# Designing a nanobody against a Rhodobacterales acylphosphatase

A lysine flanked by arginines sits on a positively charged helix of this Rhodobacterales acylphosphatase, facing CDR2 of the starting nanobody. All structures and binding effects described here come from computation, not measurement.

Target sequence: MDTVAINARITGRVQGVAFRVWTRSEAKRRGLCGWVRNEPDGAVQAYIIGPALRVDEMVRALKKGPLAARVTNVLWENTEVDPEITDFRITL

Starting nanobody: QVQLQESGGGLVQAGGSLRLSCAASGSIFSIAIMGWYRQAPGKQRELVAHSFSSGDTFYADSVKGRFTISRDNAKNTVYLQMNSLKPEDTAVYYCNALIRDSSGKYNDYWGQGTQVTVSS

Predicted structure:
Amino acid sequence: MDTVAINARITGRVQGVAFRVWTRSEAKRRGLCGWVRNEPDGAVQAYIIGPALRVDEMVRALKKGPLAARVTNVLWENTEVDPEITDFRITL
Amino acid sequence: QVQLQESGGGLVQAGGSLRLSCAASGSIFSIAIMGWYRQAPGKQRELVAHSFSSGDTFYADSVKGRFTISRDNAKNTVYLQMNSLKPEDTAVYYCNALIRDSSGKYNDYWGQGTQVTVSS
Repeated sequence: MDTVAINARITGRVQGVAFRVWTRSEAKRRGLCGWVRNEPDGAVQAYIIGPALRVDEMVRALKKGPLAARVTNVLWENTEVDPEITDFRITL
Repeated sequence: QVQLQESGGGLVQAGGSLRLSCAASGSIFSIAIMGWYRQAPGKQRELVAHSFSSGDTFYADSVKGRFTISRDNAKNTVYLQMNSLKPEDTAVYYCNALIRDSSGKYNDYWGQGTQVTVSS
């Protein structure tokens, strides 16, 4: 099974709407590791590691977001796997 | 190669309890995401719970508050404590390990399953 890591930048009305809590829950549902944080410019940034098919499902989920959010774009790219990350956390 | 063996299934009355066990091989247990899935006849296999190596867990909505996943690292074993069982919980229950090897690649391992039947 191919493993991927991605950086994802989520824009729209995505802060102050429980986006990070929702992201952690959806990642944990899919057995994905990584982190999510708010950015000073209003975006949400995420780092996501896991099997390629599950990461793809997670990107599709991010495009919808939680009900309170209005996601306008999810820009993502492949990056290096960080072997030290073994859970999914909300970070600063 | 990792091997997983489930046990503890059986027939139980609604409202009853069962504890499933999954014995896992190897010292790599501590870096695994362990899980329980279930499949009822004619249905797709569905997630029940995940246990992360950090100690974090996740539960499907249908089992929250009734089921608990736990680990015993000394016995290399994962458990699923199932309380307040309902006929809708009837299924074959599968243990799953998603293990990241030294190169960072995930390998997906499944047990053979154990039948749980909840009578009304």

Numbering is sequential along each chain, with no antibody scheme applied. Each candidate is built on, and compared with, the best design so far, called the baseline. Replacements are always in the binder.

## H50Y

H50Y is expected to weaken the complex greatly. In CDR2, H50 hydrogen-bonds to the backbone of target K28 and R29, whereas the tyrosine candidate has no reliable pose. The longer side chain probably cannot reproduce that geometry.

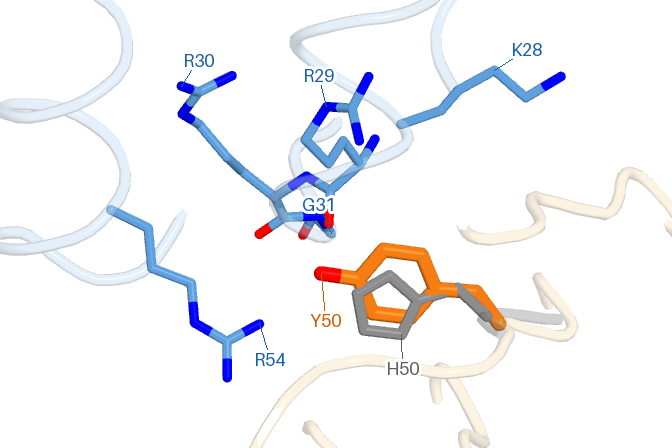
H50Y overlaid on the baseline pose near target K28 and R29, with the old side chain gray, the new one orange and target residues blue. Throughout, dashed lines are the polar contacts of just the one model drawn; the text counts only contacts that most of the models share.

## H50S+L98Y

H50S+L98Y yields a far looser predicted binder, with no dependable placement. Serine may be too short for the histidine's backbone bonds, and tyrosine may crowd target P51, against which CDR3's L98 rests. Either could be responsible.

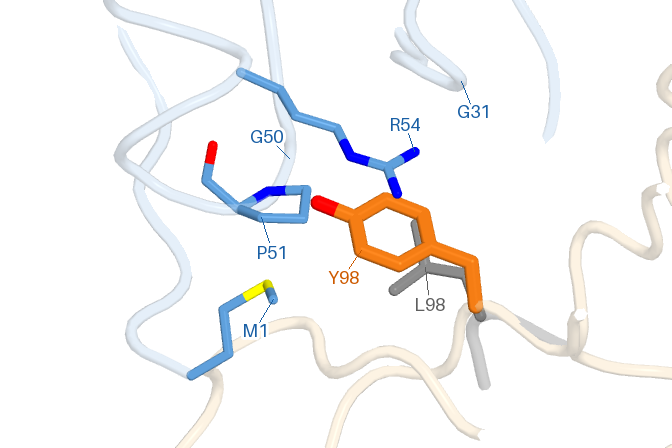
L98Y overlaid on the baseline pose near target P51 and R54.

## D56K+G104P

The sequence containing D56K+G104P is modelled to bind much more loosely, and its pose is uncertain. CDR2's D56 forms a salt bridge with target R24, though it also lies near target D87. Lysine would face the arginine with a like charge, while proline stiffens CDR3 where G104 grazes target T3.

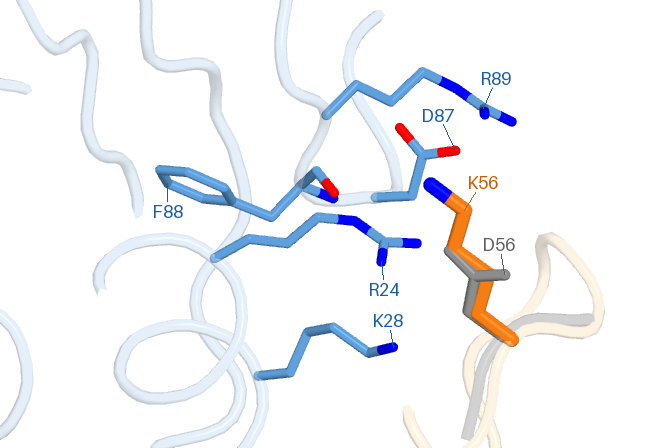
D56K overlaid on the baseline pose near target R24, K28 and D87.

## L98A

L98A sharply compromises predicted affinity and leaves no trustworthy pose. Alanine lacks the reach of leucine, which suggests that nonpolar contact with target P51 helps seat CDR3.

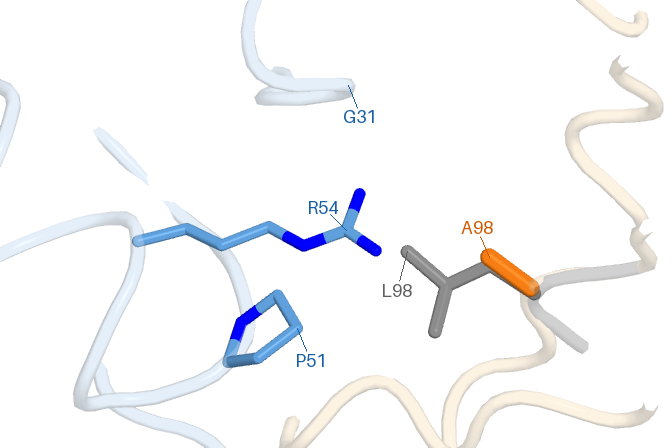
L98A overlaid on the baseline pose near target P51.

## D56W+Y106R

D56W+Y106R is expected to weaken the complex severely, and no clear arrangement emerges. Tryptophan gives up the charge that pairs with target R24. Arginine removes the CDR3 ring of Y106, a residue that lies against target T3, G50 and P51. Both losses plausibly matter.

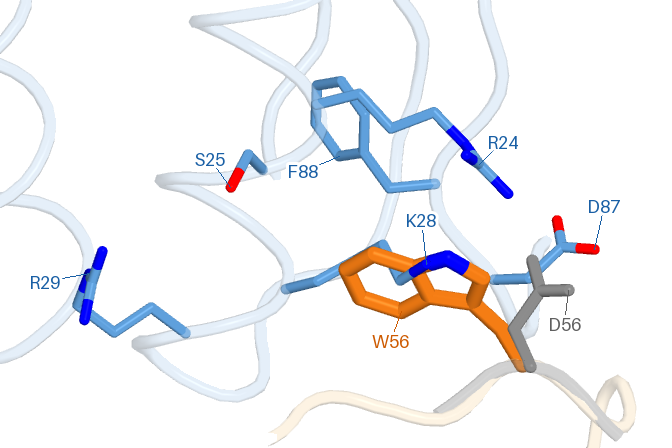
D56W overlaid on the baseline pose near target R24 and K28.

## I33W+D56N

I33W+D56N yields a much looser modelled binder that cannot be placed with confidence. CDR1's I33 only brushes target G31 and C33, but tryptophan may still be too large there. Asparagine keeps the shape of D56 without the charge for a salt bridge.

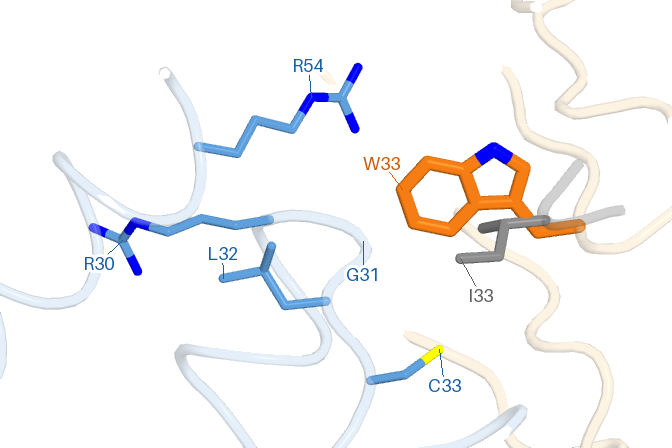
I33W overlaid on the baseline pose near target G31 and C33.

## R100P

The sequence containing R100P is predicted to bind more loosely, with an unreliable pose. CDR3's R100 hydrogen-bonds to the backbone of target P83 and I85. Proline cannot donate those bonds and may also distort the binder's loop.

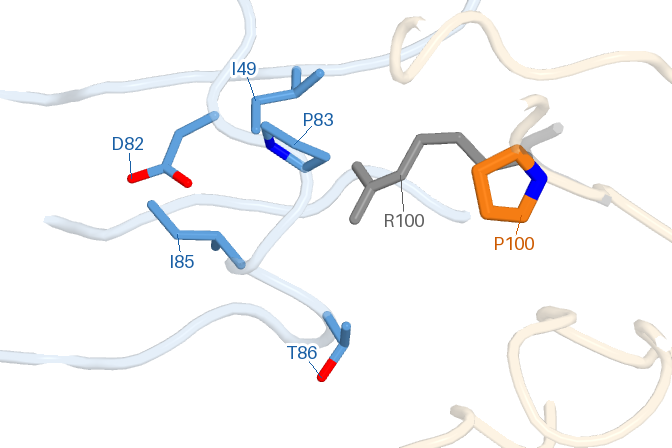
R100P beside target P83 and I85.

## R100I

R100I improves predicted affinity and becomes the baseline. Isoleucine trades the arginine's hydrogen bonds for packing against target P83, so a nonpolar contact appears to suit this loop. Binder A32 gains contact with target T86, and binder I33 with target L32 and C33, while binder Y106 leaves target G50 and P51.

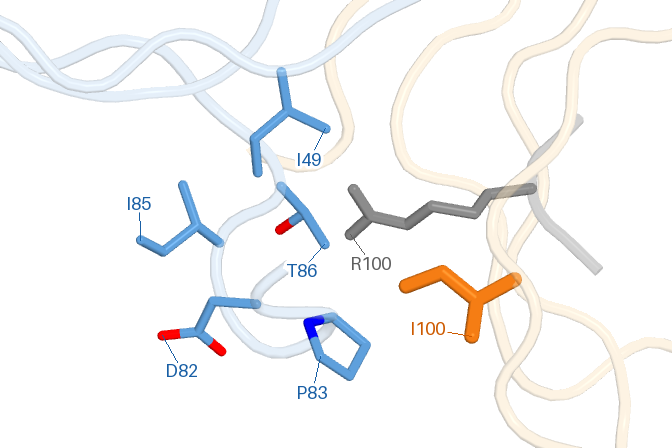
R100I beside target P83, I85 and T86.

## D56E+F58N

D56E+F58N is expected to weaken the complex greatly, leaving the pose unresolved. Binder D56 now pairs with both target R24 and K28, and glutamate keeps the charge but lengthens the reach. Asparagine removes the CDR2 ring that covers target K28 and R29. Either altered spacing or lost packing could explain the drop.

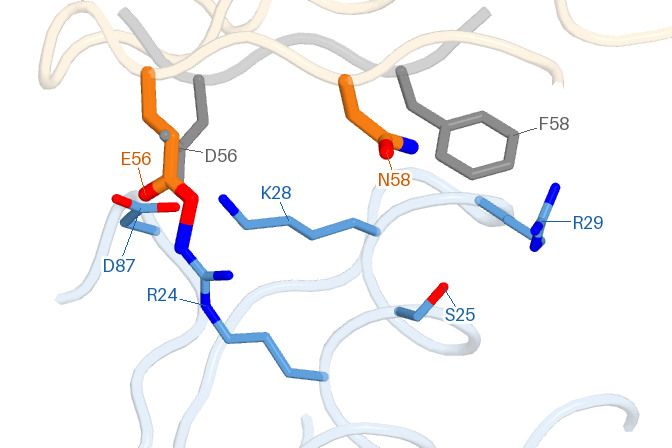
D56E+F58N beside target R24, K28 and R29.

## A32T+I100M

A32T+I100M yields a tighter predicted binder and is carried forward. Threonine keeps CDR1's contact with target T86, and methionine stays against target P83. Binder F52 and L98 gain packing on target C33 and P51 respectively, and binder Y106 gains a backbone-to-backbone hydrogen bond with target T3. Losses include binder S53's bond to the target T86 backbone. The larger side chains may fit better, but neither can be credited alone.

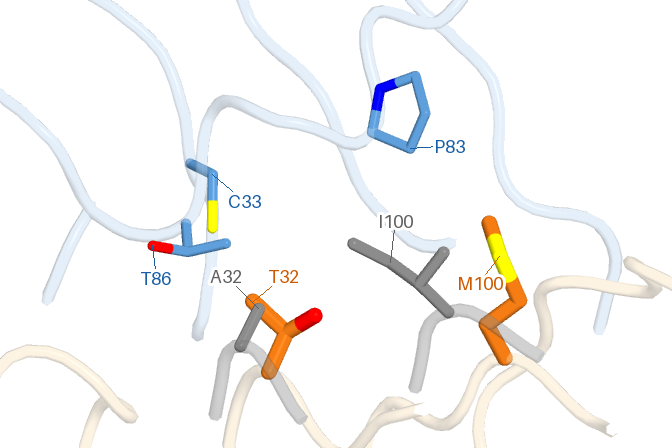
A32T+I100M beside target P83 and T86.

## F58W+M100D

The sequence containing F58W+M100D is computed to bind far more loosely, without a credible pose. Tryptophan enlarges the ring over target K28 and R29. Aspartate puts a charge against nonpolar target P83, probably a poor match, although the two effects are not separated.

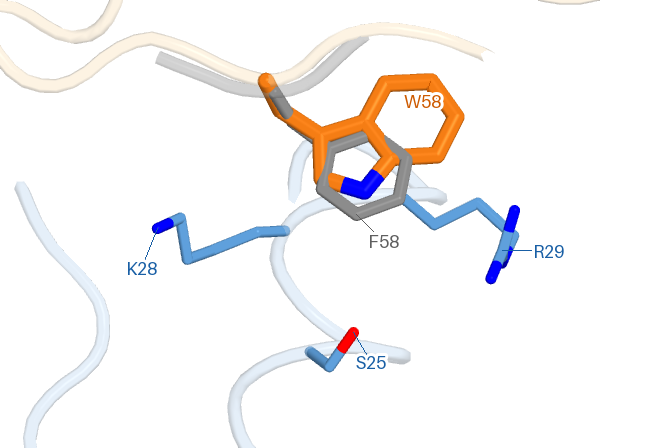
F58W overlaid on the baseline pose near target K28 and R29.

## D56N+N107L

D56N+N107L severely compromises modelled affinity, and the placement is doubtful. Neutralizing D56 forfeits its salt bridges to target R24 and K28, a likely cost. Leucine also changes CDR3 where N107 rests on target M1.

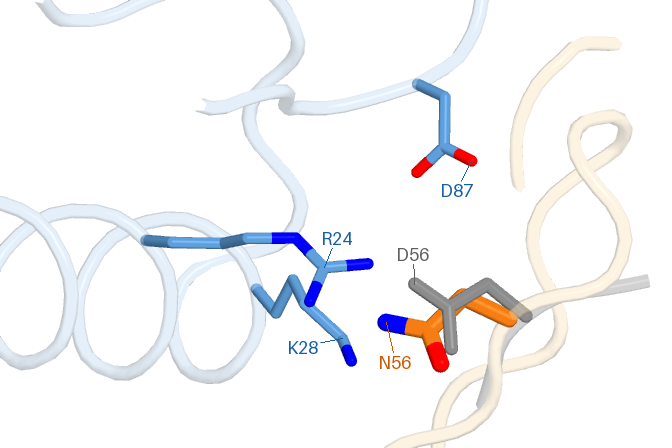
D56N overlaid on the baseline pose near target R24 and K28.

## F52L+S54R

F52L+S54R is expected to leave a much weaker complex with no settled pose. In CDR2, leucine shrinks the side chain lying against target K28 and C33. Arginine could in principle pair with target D87, but may be too long to replace the serine's close hydrogen bond to it.

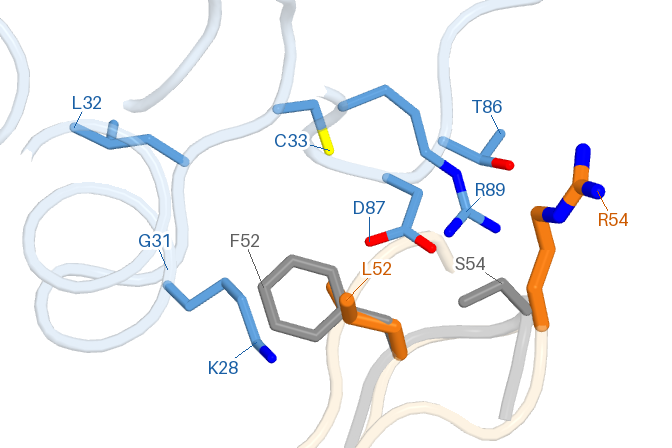
F52L+S54R overlaid on the baseline pose near target K28, C33 and D87.

## K105R

K105R yields a binder predicted to be about equivalent to the baseline, and it is not retained. Neither side chain at this CDR3 position makes lasting contact with the target. A new hydrogen bond from binder D108 to the target M1 backbone brings no evident benefit.

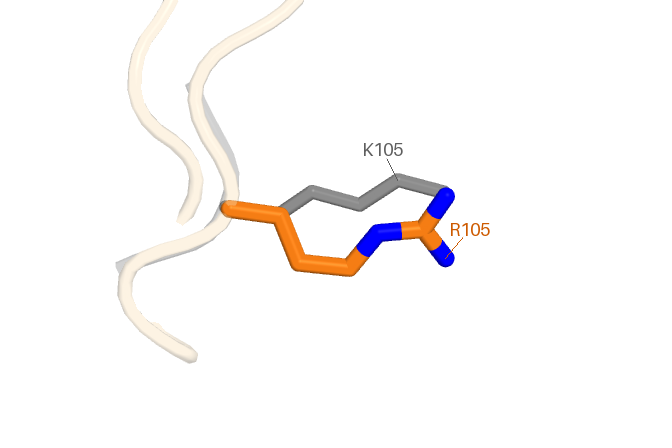
K105R, with no target residue close enough to be drawn.

## S54M

The sequence containing S54M is predicted to bind much more loosely. Serine packs against and hydrogen-bonds to target D87, whereas methionine only skims target T86 and D87. Binder I33 regains contact with target L32, but this apparently cannot offset losing a small polar partner for the aspartate.

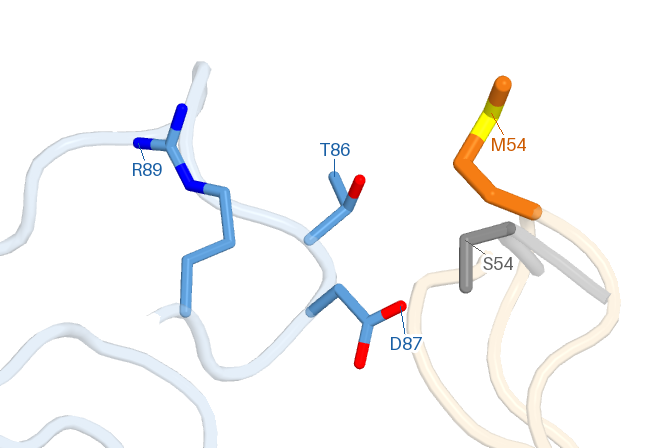
S54M beside target T86 and D87.

## N107Y

N107Y greatly compromises predicted affinity. The asparagine's packing on target M1 gives way to a glancing contact with target T3. Neighboring binder Y106 picks up contacts with target P83 but loses its backbone-to-backbone bond with T3, suggesting that the new ring disturbs how CDR3 meets this strand.

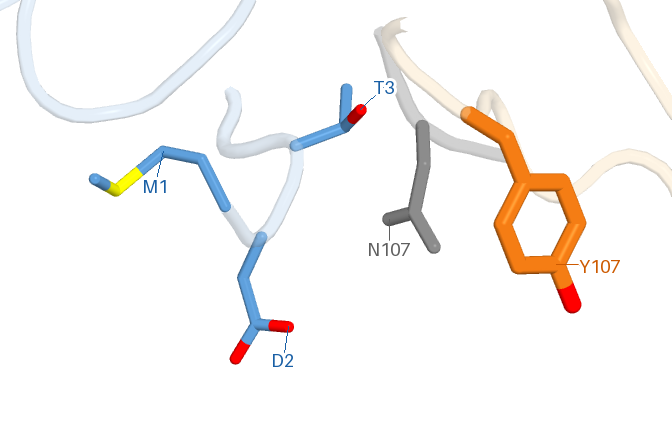
N107Y beside target M1, D2 and T3.

## S53E+N107R

S53E+N107R is expected to strengthen the complex and becomes the baseline. In CDR2, glutamate packs against target T86, which serine hardly reaches. Arginine only grazes target M1, D2 and T3, so the asparagine's packing seems dispensable, and binder D108 gains hydrogen bonds to the M1 backbone. Better contact at either site could account for the gain.

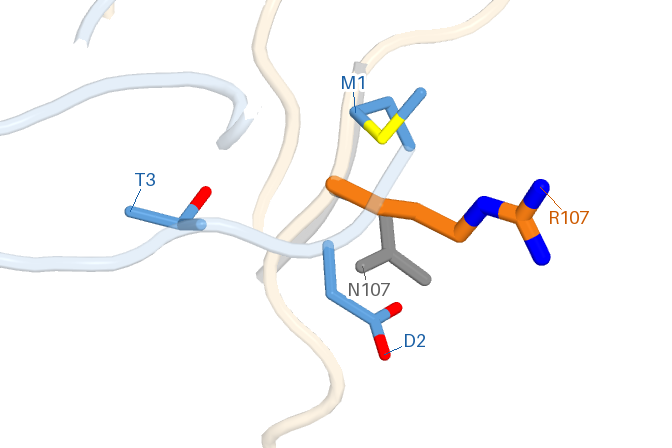
N107R beside target M1, D2 and T3.

## A32T+S53E+R100M+N107R

The best design overall carries these replacements relative to the start. It is predicted to bind far better, and its interface is modelled with confidence.

Final sequence: QVQLQESGGGLVQAGGSLRLSCAASGSIFSITIMGWYRQAPGKQRELVAHSFESGDTFYADSVKGRFTISRDNAKNTVYLQMNSLKPEDTAVYYCNALIMDSSGKYRDYWGQGTQVTVSS

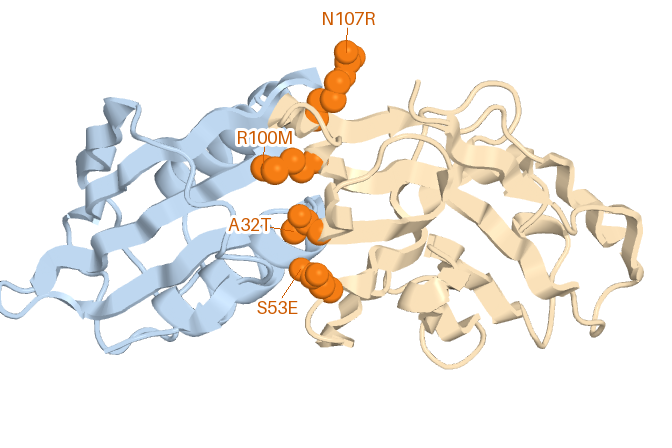
The whole final complex, with the target pale blue, the binder pale orange and side chains that differ from the start as orange spheres.

## What the target wants from a binder

At the target's basic helix, the predictions favor binder H50 for backbone hydrogen bonds, aromatic F52 and F58 for packing, and D56 for salt bridges to target R24 and K28. The evidence for the last three comes only from paired replacements.

Along the target loop, they favor a small hydrogen-bonding side chain at binder position 54 facing target D87, and isoleucine or methionine at position 100 against target P83. Binder T32 and E53 add packing on target T86.

At the target's strands, they favor leucine-sized bulk at binder position 98 against target P51, and backbone bonds from binder Y106 and D108 to target T3 and M1. In the final model, target R54 also forms a salt bridge with binder D108 and hydrogen bonds with binder Y37 and N96.

The predictions argue against tyrosine at binder positions 50 or 107, alanine at 98, proline at 100 and methionine at 54, and more tentatively against removing the negative charge at 56.